A nanobody against a Nudix hydrolase domain-containing protein

A loop tryptophan near the end of the target chain marks this site, beside a helix that mixes leucines and an alanine with charged side chains. The target is a Nudix hydrolase domain-containing protein from Actinomycetes, possibly a single domain of it, and the binder is a nanobody. All structures and effects on binding here are computed, not measured.

Target sequence: MPIPEFIVALREKVGHAPLWLSGVSVVIRDDDGRVLLTRRADNGQWAVVSGVLEPGEEPSAAAVREAKEETGVDAELIRITSVDVTEPITYPNGDVTQYLDVCFLARWTGGDAHVADDENLEVAWFAPSELPSDMTETSRLRLAKALLDKPEAWFLR

Starting nanobody: QVQLVESGGGSVQAGGSLRLSCAASGNISDIIAMGWFRQGPGKEREGVASIFRTITYTYYTDSVKGRFTISQDNAKNTIYLQMNSLKPEDTAMYFCAGAGVVTIKEFTEEQVDYWGRGTQVTVSS

This is the structural model for those sequences.
């Protein structure tokens, strides 16, 4: 996904200074209970679908949009599974960003999963018992929280 | 409340094996990870191994990698620690632990919400 236009405009004014942004993550399950992962082009690691909210965009709309844009998958949101704050991330270009992240559990409802953008190398389904070893730490935690057998979203108390 | 009950401790000769079990009961819905700590004579309690309940992710402290294996049976809410190639320095009280909050890189006492009473493992020369 290309850098949102509003972020480009902010960076023109603040340079690499830390920004606080809103993000979403989506744990998408198929009928067999497998979860959808993408292999990131920037680091080669597997991760859940994720992205940045646009101004005025609801987290639920962003989650569905990111799933379609990155993987071609249609997703029906089930519930919010976690809300937390990421560690600050320093990108290769020097930008520093920290996210409020809202993670959803979703059911796959259509579309064949494939690489649908140039930010990912692969897209594939995995059983939670057979996850790839080369997976981002944040996505491991997102999955662990999303697959808890409870309706309430996880949050740090 | 959550109760954690360990079993399987005992005495073995160096090079031997033991299998520890920890059964969890009560309101365990908030537990993300379970694992094992140990405290040897005159030492601080240290994390040994942990496992996430809902995904395949395990942690091992360096001194036990390749010798110890943590596993789980979620139908029984039970975790296991298979301890092979035991050494005298593995002698310790072993505690089951449950955590609703974990960091990505290790399993520390600050994360633990629930403790078992412990089971003694003694490895003789």
């Amino acid at each position: 996904m290309p850098i949102p236009e509003f972020i480009v405009a902010l960076r023109e004014k603040v340079g690499h200074a830390p920004l606080w942004l809103s993000g979403v993550s989506v744990v998408i399950r198929d009928d067999d209970g497998r979860v959808l992962l993408t292999r990131r082009a920037d680091n080669g690691q597997w991760a859940v679908v994720s992205g940045v909210l646009e101004p005025g965009e609801e987290p639920s709309a962003a989650a569905v949009r990111e799933a379609k844009e990155e993987t071609g998958v249609d997703a029906e949101l089930i519930r919010i599974t976690s809300v937390d704050v990421t560690e600050p991330i320093t990108y290769p270009n020097g930008d520093v960003t920290q996210y409020l992240d809202v993670c959803f559990l979703a059911r796959w409802t259509g579309g064949d999963a494939h690489v649908a953008d140039d930010e990912n190398l692969e897209v594939a389904w995995f059983a939670p018992s057979e996850l790839p070893s080369d997976m981002t730490e944040t996505s491991r935690l997102r999955l662990a929280k999303a697959l808890l057998d409870k309706p309430e979203a996880w949050f740090l108390r | 409340q959550v109760q954690l009950v360990e079993s399987g401790g005992g005495s073995v000769q160096a090079g031997g094996s033991l299998r520890l079990s920890c059964a969890a009961s009560g309101n365990i819905s908030d537990i993300i990870a379970m694992g094992w700590f140990r405290q040897g004579p005159g030492k601080e309690r240290e994390g040994v191994a942990s496992i996430f309940r809902t995904i395949t992710y395990t942690y091992y402290t360096d001194s036990v990698k390749g010798r110890f294996t943590i596993s789980q049976d979620n139908a029984k809410n039970t975790i296991y620690l298979q301890m092979n190639s035991l050494k005298p320095e593995d002698t310790a009280m072993y505690f089951c632990a449950g955590a609703g909050v974990v960091t990505i890189k290790e399993f520390t006492e600050e994360q633990v919400d629930y403790w078992g009473r412990g089971t003694q493992v003694t490895v003789s020369s």

Numbering is sequential along each chain, with no antibody scheme applied. In the starting model, CDR1 sets Ile32 against the target's Lys145, Leu148 and Trp154, and pairs Asp30 with target Lys150. CDR2 covers the helix around Ala144 and reaches the target loop at Pro128, while CDR3 spans the target from Glu137 to Trp154. Each design is made from the current lead and compared with it.

1. Changing phenylalanine 52 to valine in CDR2 lowers predicted affinity. The ring rests on the target's Leu141 and Ala144, and valine is probably too short to cover that patch, although the variant cannot be placed reliably.

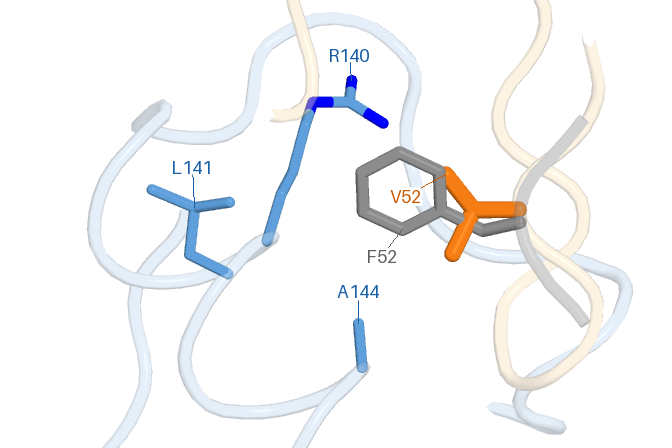
Phenylalanine 52 to valine, with the old side chain gray, the new one orange, and target Arg140, Leu141 and Ala144 blue. These views use one predicted model apiece and draw its polar contacts as dashes; a bond that most other predictions lack is treated as absent in the text.

2. With valine 102 to proline in CDR3, predicted affinity is essentially unchanged. Either residue only grazes target Leu141, and the starting nanobody remains the current lead.

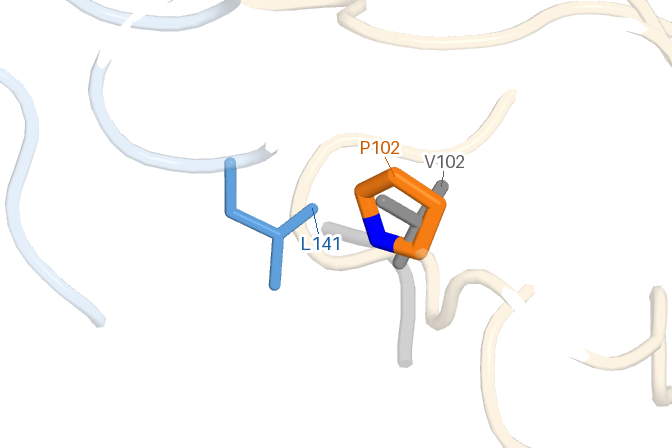
Valine 102 to proline, beside target Leu141.

3. Isoleucine 32 to valine in CDR1 is predicted to weaken binding. Ile32 lies against the target's Lys145, Leu148 and Trp154. The variant has no dependable pose, but losing a methyl group plausibly loosens this nonpolar contact.

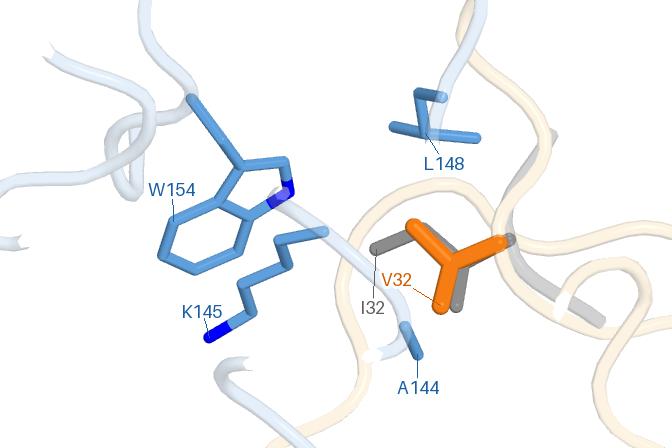
Isoleucine 32 to valine, with target Ala144, Lys145, Leu148 and Trp154.

4. This design combines serine 29 to glycine, isoleucine 55 to phenylalanine and isoleucine 104 to aspartate, and its predicted affinity is lower. In the current lead, Ser29 is peripheral, Ile55 nestles among target Leu131, Arg140, Leu143 and Ala144, and Ile104 meets target Glu137 and Leu141. Aspartate might repel Glu137, but the pose is uncertain and no one substitution can be blamed.

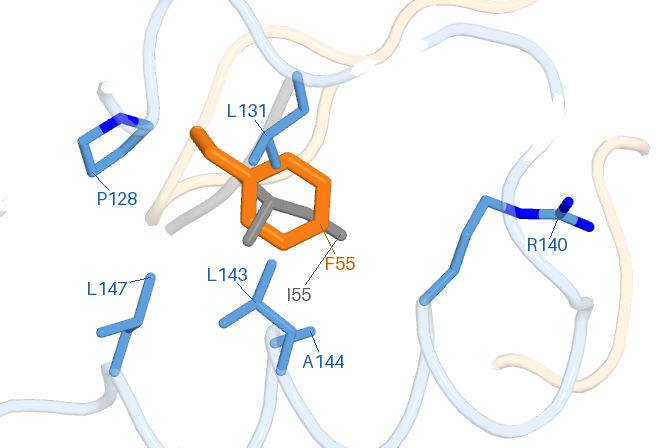
Isoleucine 55 to phenylalanine, among target Leu131, Arg140, Leu143 and Ala144.

5. Isoleucine 104 to lysine in CDR3 gives a lower predicted affinity. Target Glu137 looks like a natural partner for lysine, yet no reliable complex emerges. The long, charged chain may fit poorly where isoleucine meets both that glutamate and Leu141.

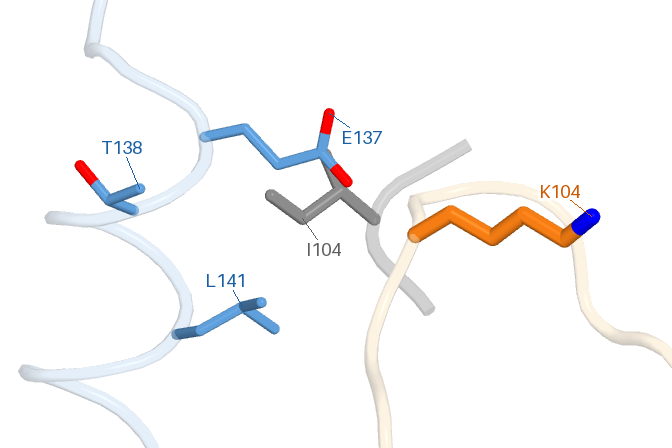
Isoleucine 104 to lysine, near target Glu137, Thr138 and Leu141.

6. Isoleucine 104 to threonine is predicted to strengthen binding. Threonine stays against target Glu137, adds a hydrogen bond to it, and trades contact with Leu141 for Arg140. A compact, branched residue with a hydroxyl seems to suit this charged end of the helix. This design becomes the current lead.

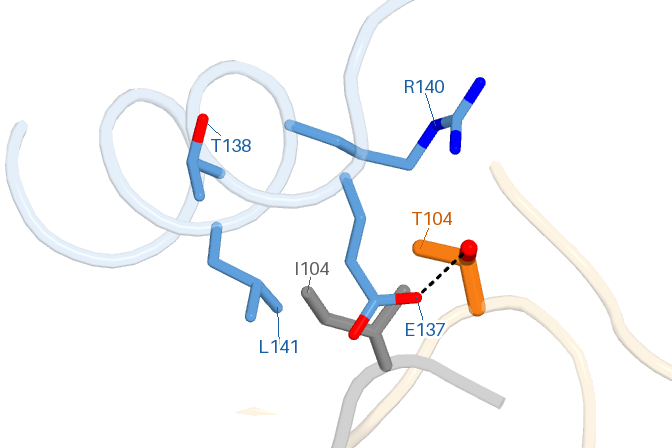
Isoleucine 104 to threonine, with target Glu137, Arg140 and Leu141.

7. After threonine 103 to alanine in CDR3, predicted affinity is much lower. Thr103 only brushes target Glu137, and the variant cannot be positioned with confidence, so the contacts do not explain the loss. The threonine may help shape CDR3.

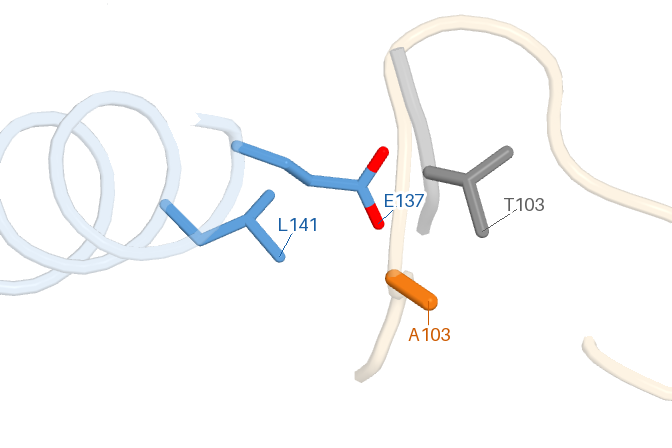
Threonine 103 to alanine, laid onto the earlier design's pose near target Glu137 and Leu141.

8. Together, isoleucine 32 to asparagine, tyrosine 57 to alanine and threonine 103 to isoleucine are predicted to weaken binding greatly. In the current lead, Ile32 contacts target Lys145 and Leu148, Tyr57 leans on target Arg140, and Thr103 skims target Glu137. Losing nonpolar surface at 32 and 57 could be costly, but the new pose is unreliable and the effects are entangled.

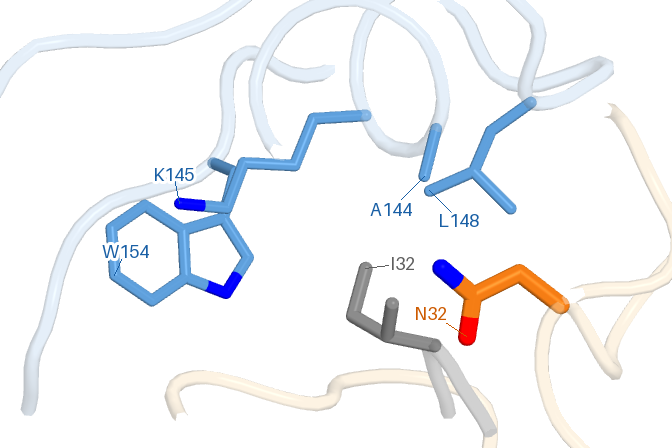
Isoleucine 32 to asparagine, facing target Ala144, Lys145, Leu148 and Trp154.

9. Predicted affinity is lower with phenylalanine 52 to leucine. Like valine, leucine yields no trustworthy pose. Hydrophobicity alone appears insufficient over target Leu141 and Ala144, which may need the broad face of a ring.

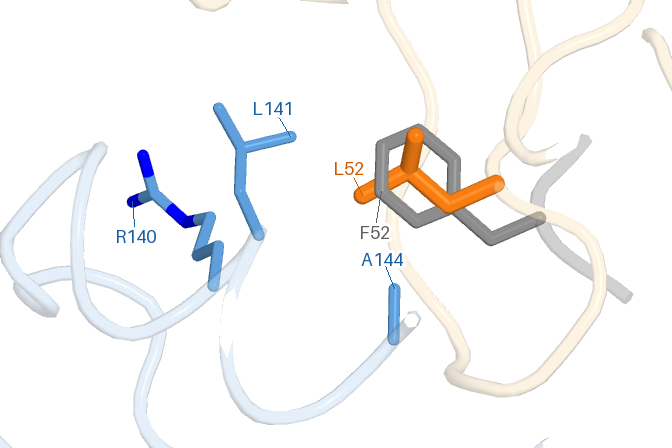
Phenylalanine 52 to leucine, over target Arg140, Leu141 and Ala144.

10. Changing isoleucine 55 to methionine in CDR2 sharply lowers predicted affinity. Isoleucine fills the space among target Leu131, Arg140, Leu143 and Ala144. Flexible methionine may hold it less firmly, though the variant's placement is too uncertain to tell.

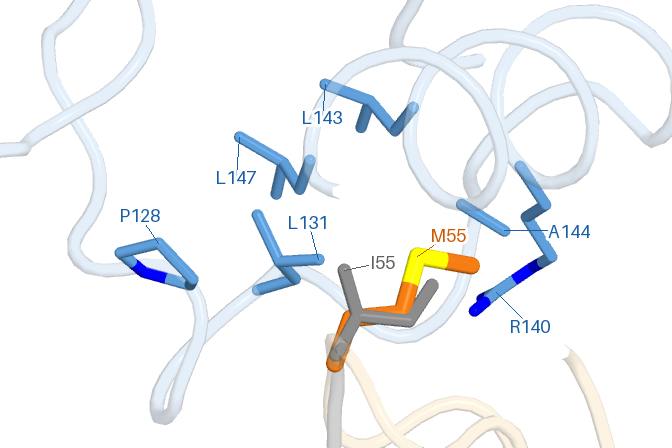
Isoleucine 55 to methionine, among target Leu131, Arg140, Leu143 and Ala144.

11. On its own, threonine 103 to isoleucine gives a much lower predicted affinity, so it could account for the loss in design 8. Again no pose is dependable, and the faint contact of Thr103 with target Glu137 explains little. Isoleucine keeps the branching but, like alanine, lacks the hydroxyl, which suggests that this group supports the loop.

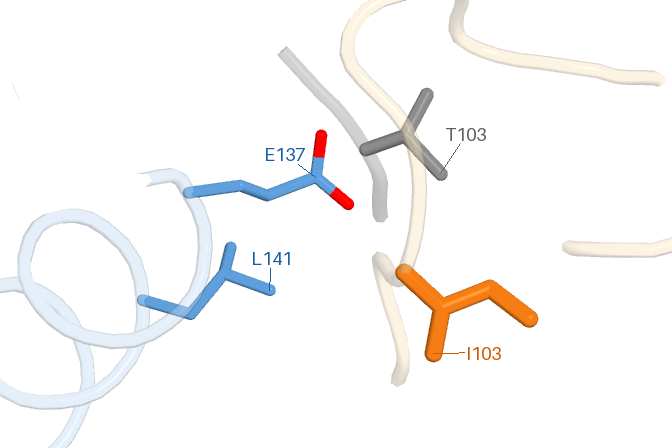
Threonine 103 to isoleucine, laid onto the earlier design's pose near target Glu137 and Leu141.

12. Valine 102 to proline, now alongside Thr104, is predicted to strengthen binding. Where valine hardly reaches target Leu141, proline sits against Leu141, Lys145 and Trp154. The binder's Thr54 also gains contact with target Ala144, and its Val101 with target Trp154. The same substitution is neutral in design 2, so Thr104 probably lets the loop settle where a rigid proline is useful. Pro102 is carried forward.

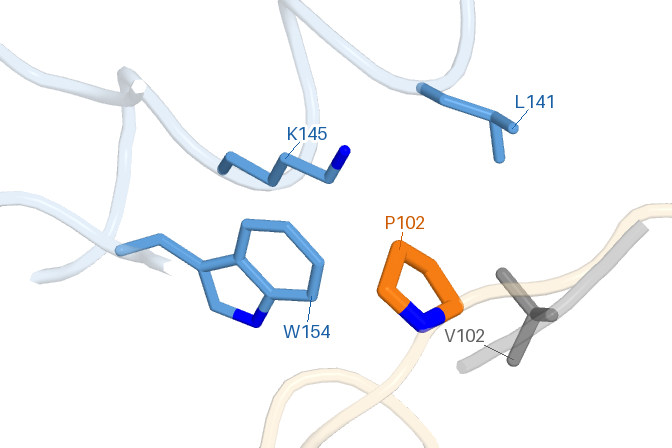
Valine 102 to proline, with target Leu141, Lys145 and Trp154.

13. With alanine 99 to serine in CDR3, predicted affinity is higher. Neither residue makes a lasting contact with the target, although the binder's Ile32 now reaches target Ala144. The effect is presumably indirect, perhaps through loop conformation, and Ser99 joins the current lead.

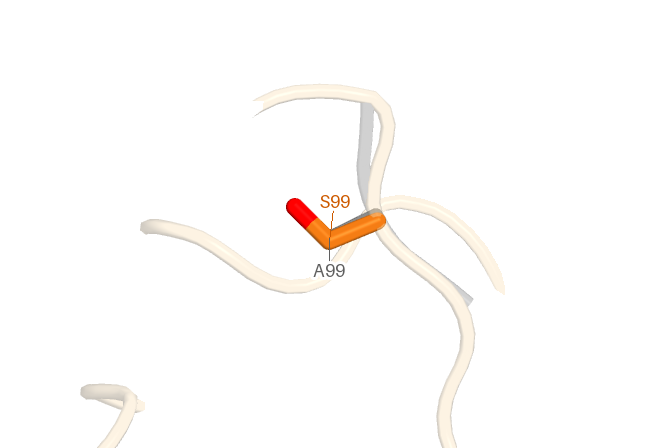
Alanine 99 to serine, with no target residue close enough to draw.

14. Combining alanine 33 to glutamine, threonine 56 to serine and valine 101 to threonine raises predicted affinity. Ser56 keeps threonine's hydrogen bonds to the target backbone at Pro128 and Ser129, and adds bonding to the backbone of Pro128 and Leu131. Position 33 has no steady target contact before or after, and Thr101 largely gives up valine's contact with target Trp154 and Leu156. Elsewhere, Thr104 gains target Leu141, while Thr54 loses its packing against target Ala144. The added hydrogen bonding is a plausible cause, but no design isolates it. All three substitutions are kept.

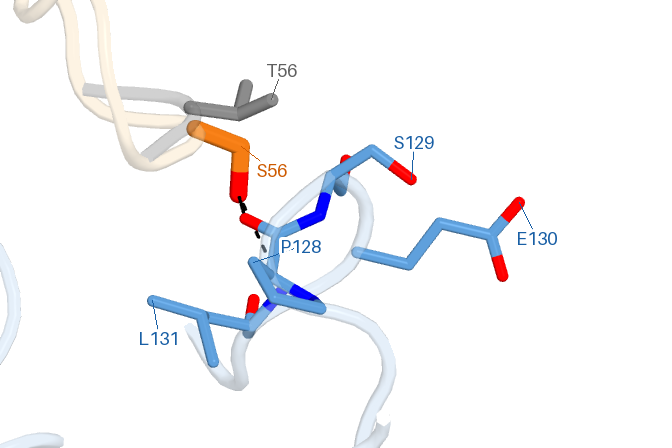
Threonine 56 to serine, along target Pro128, Ser129, Glu130 and Leu131.

15. Isoleucine 55 to tyrosine leaves predicted affinity about the same. Tyrosine retains isoleucine's contacts, extends to target Pro128 and Leu147, and hydrogen-bonds to the Arg140 backbone, while Thr54 regains its packing against target Ala144. However, Phe52 loses target Leu141, and Ser56 loses its hydrogen bonds to target Pro128. Gains and losses seem to cancel, and the current lead keeps Ile55.

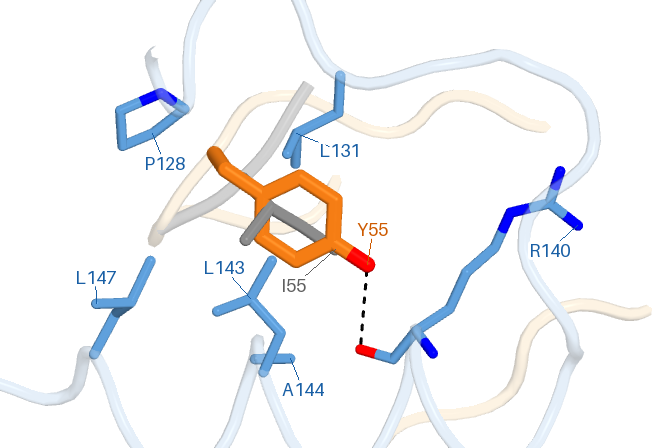
Isoleucine 55 to tyrosine, with target Pro128, Leu131, Arg140 and Leu147.

16. Serine 29 to tryptophan, isoleucine 32 to tyrosine and isoleucine 55 to tryptophan are jointly predicted to weaken binding. The Trp29 backbone hydrogen-bonds to target Lys150, Tyr32 exchanges target Ala144 for Trp154, and Trp55 adds a hydrogen bond to the target backbone at Arg140. The binder's Arg53, Thr54 and Tyr57 gain contacts too. Yet Phe52 again parts from target Leu141, and Ser56 loses its bonds to target Pro128. A bulky ring at 55 may displace CDR2, though the other substitutions could share responsibility.

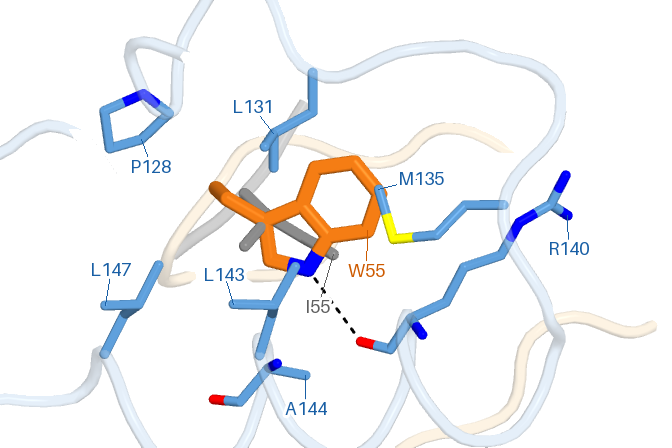
Isoleucine 55 to tryptophan, with target Pro128, Leu131, Arg140, Leu143 and Ala144.

17. For isoleucine 31 to lysine in CDR1, predicted affinity is lower. Ile31 lightly touches target Leu148, whereas lysine finds no steady partner. Ile32 gains target Trp154, but the salt bridge from Asp30 to target Lys150 disappears, possibly because the new positive charge competes for the aspartate or shifts the loop.

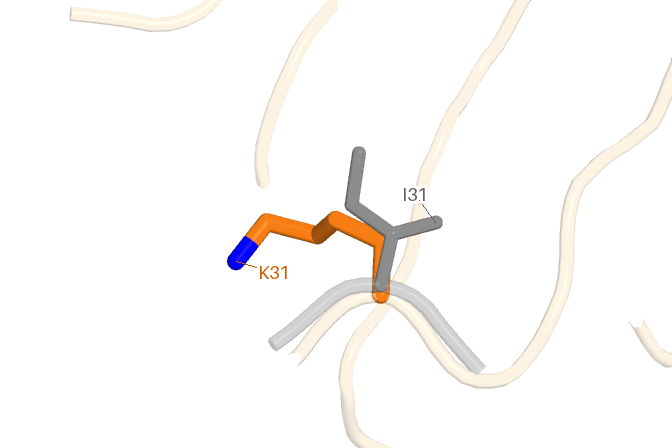
Isoleucine 31 to lysine, with no target residue near enough to show.

The best design overall is design 14, with a predicted affinity far higher than the starting nanobody's and a confidently modelled interface. It carries Gln33, Ser56, Ser99, Thr101, Pro102 and Thr104.

Final nanobody: QVQLVESGGGSVQAGGSLRLSCAASGNISDIIQMGWFRQGPGKEREGVASIFRTISYTYYTDSVKGRFTISQDNAKNTIYLQMNSLKPEDTAMYFCAGSGTPTTKEFTEEQVDYWGRGTQVTVSS

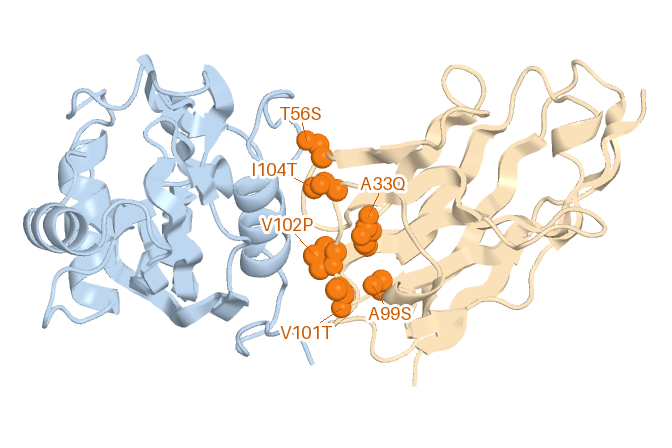
The final complex, with the target pale blue, the binder pale orange and the side chains that differ from the start as orange spheres.

The predictions favor a binder that covers the target helix with closely fitting nonpolar side chains: isoleucine at 32, an aromatic ring at 52, and isoleucine at 55, where tyrosine is tolerated. Proline at 102 extends that surface to target Trp154 when threonine occupies 104. Around this core they favor polar anchors: Asp30 to target Lys150, Thr104 to target Glu137, the Gly100 backbone to target Trp154, and small hydroxyl residues at 54 and 56 against the target backbone. Ser99 and Thr103 are preferred despite little or no direct contact. The predictions argue against trimming Ile32 or Phe52, putting methionine at 55 or lysine at 31 or 104, replacing Thr103 with a nonpolar residue, and adding several bulky rings at once.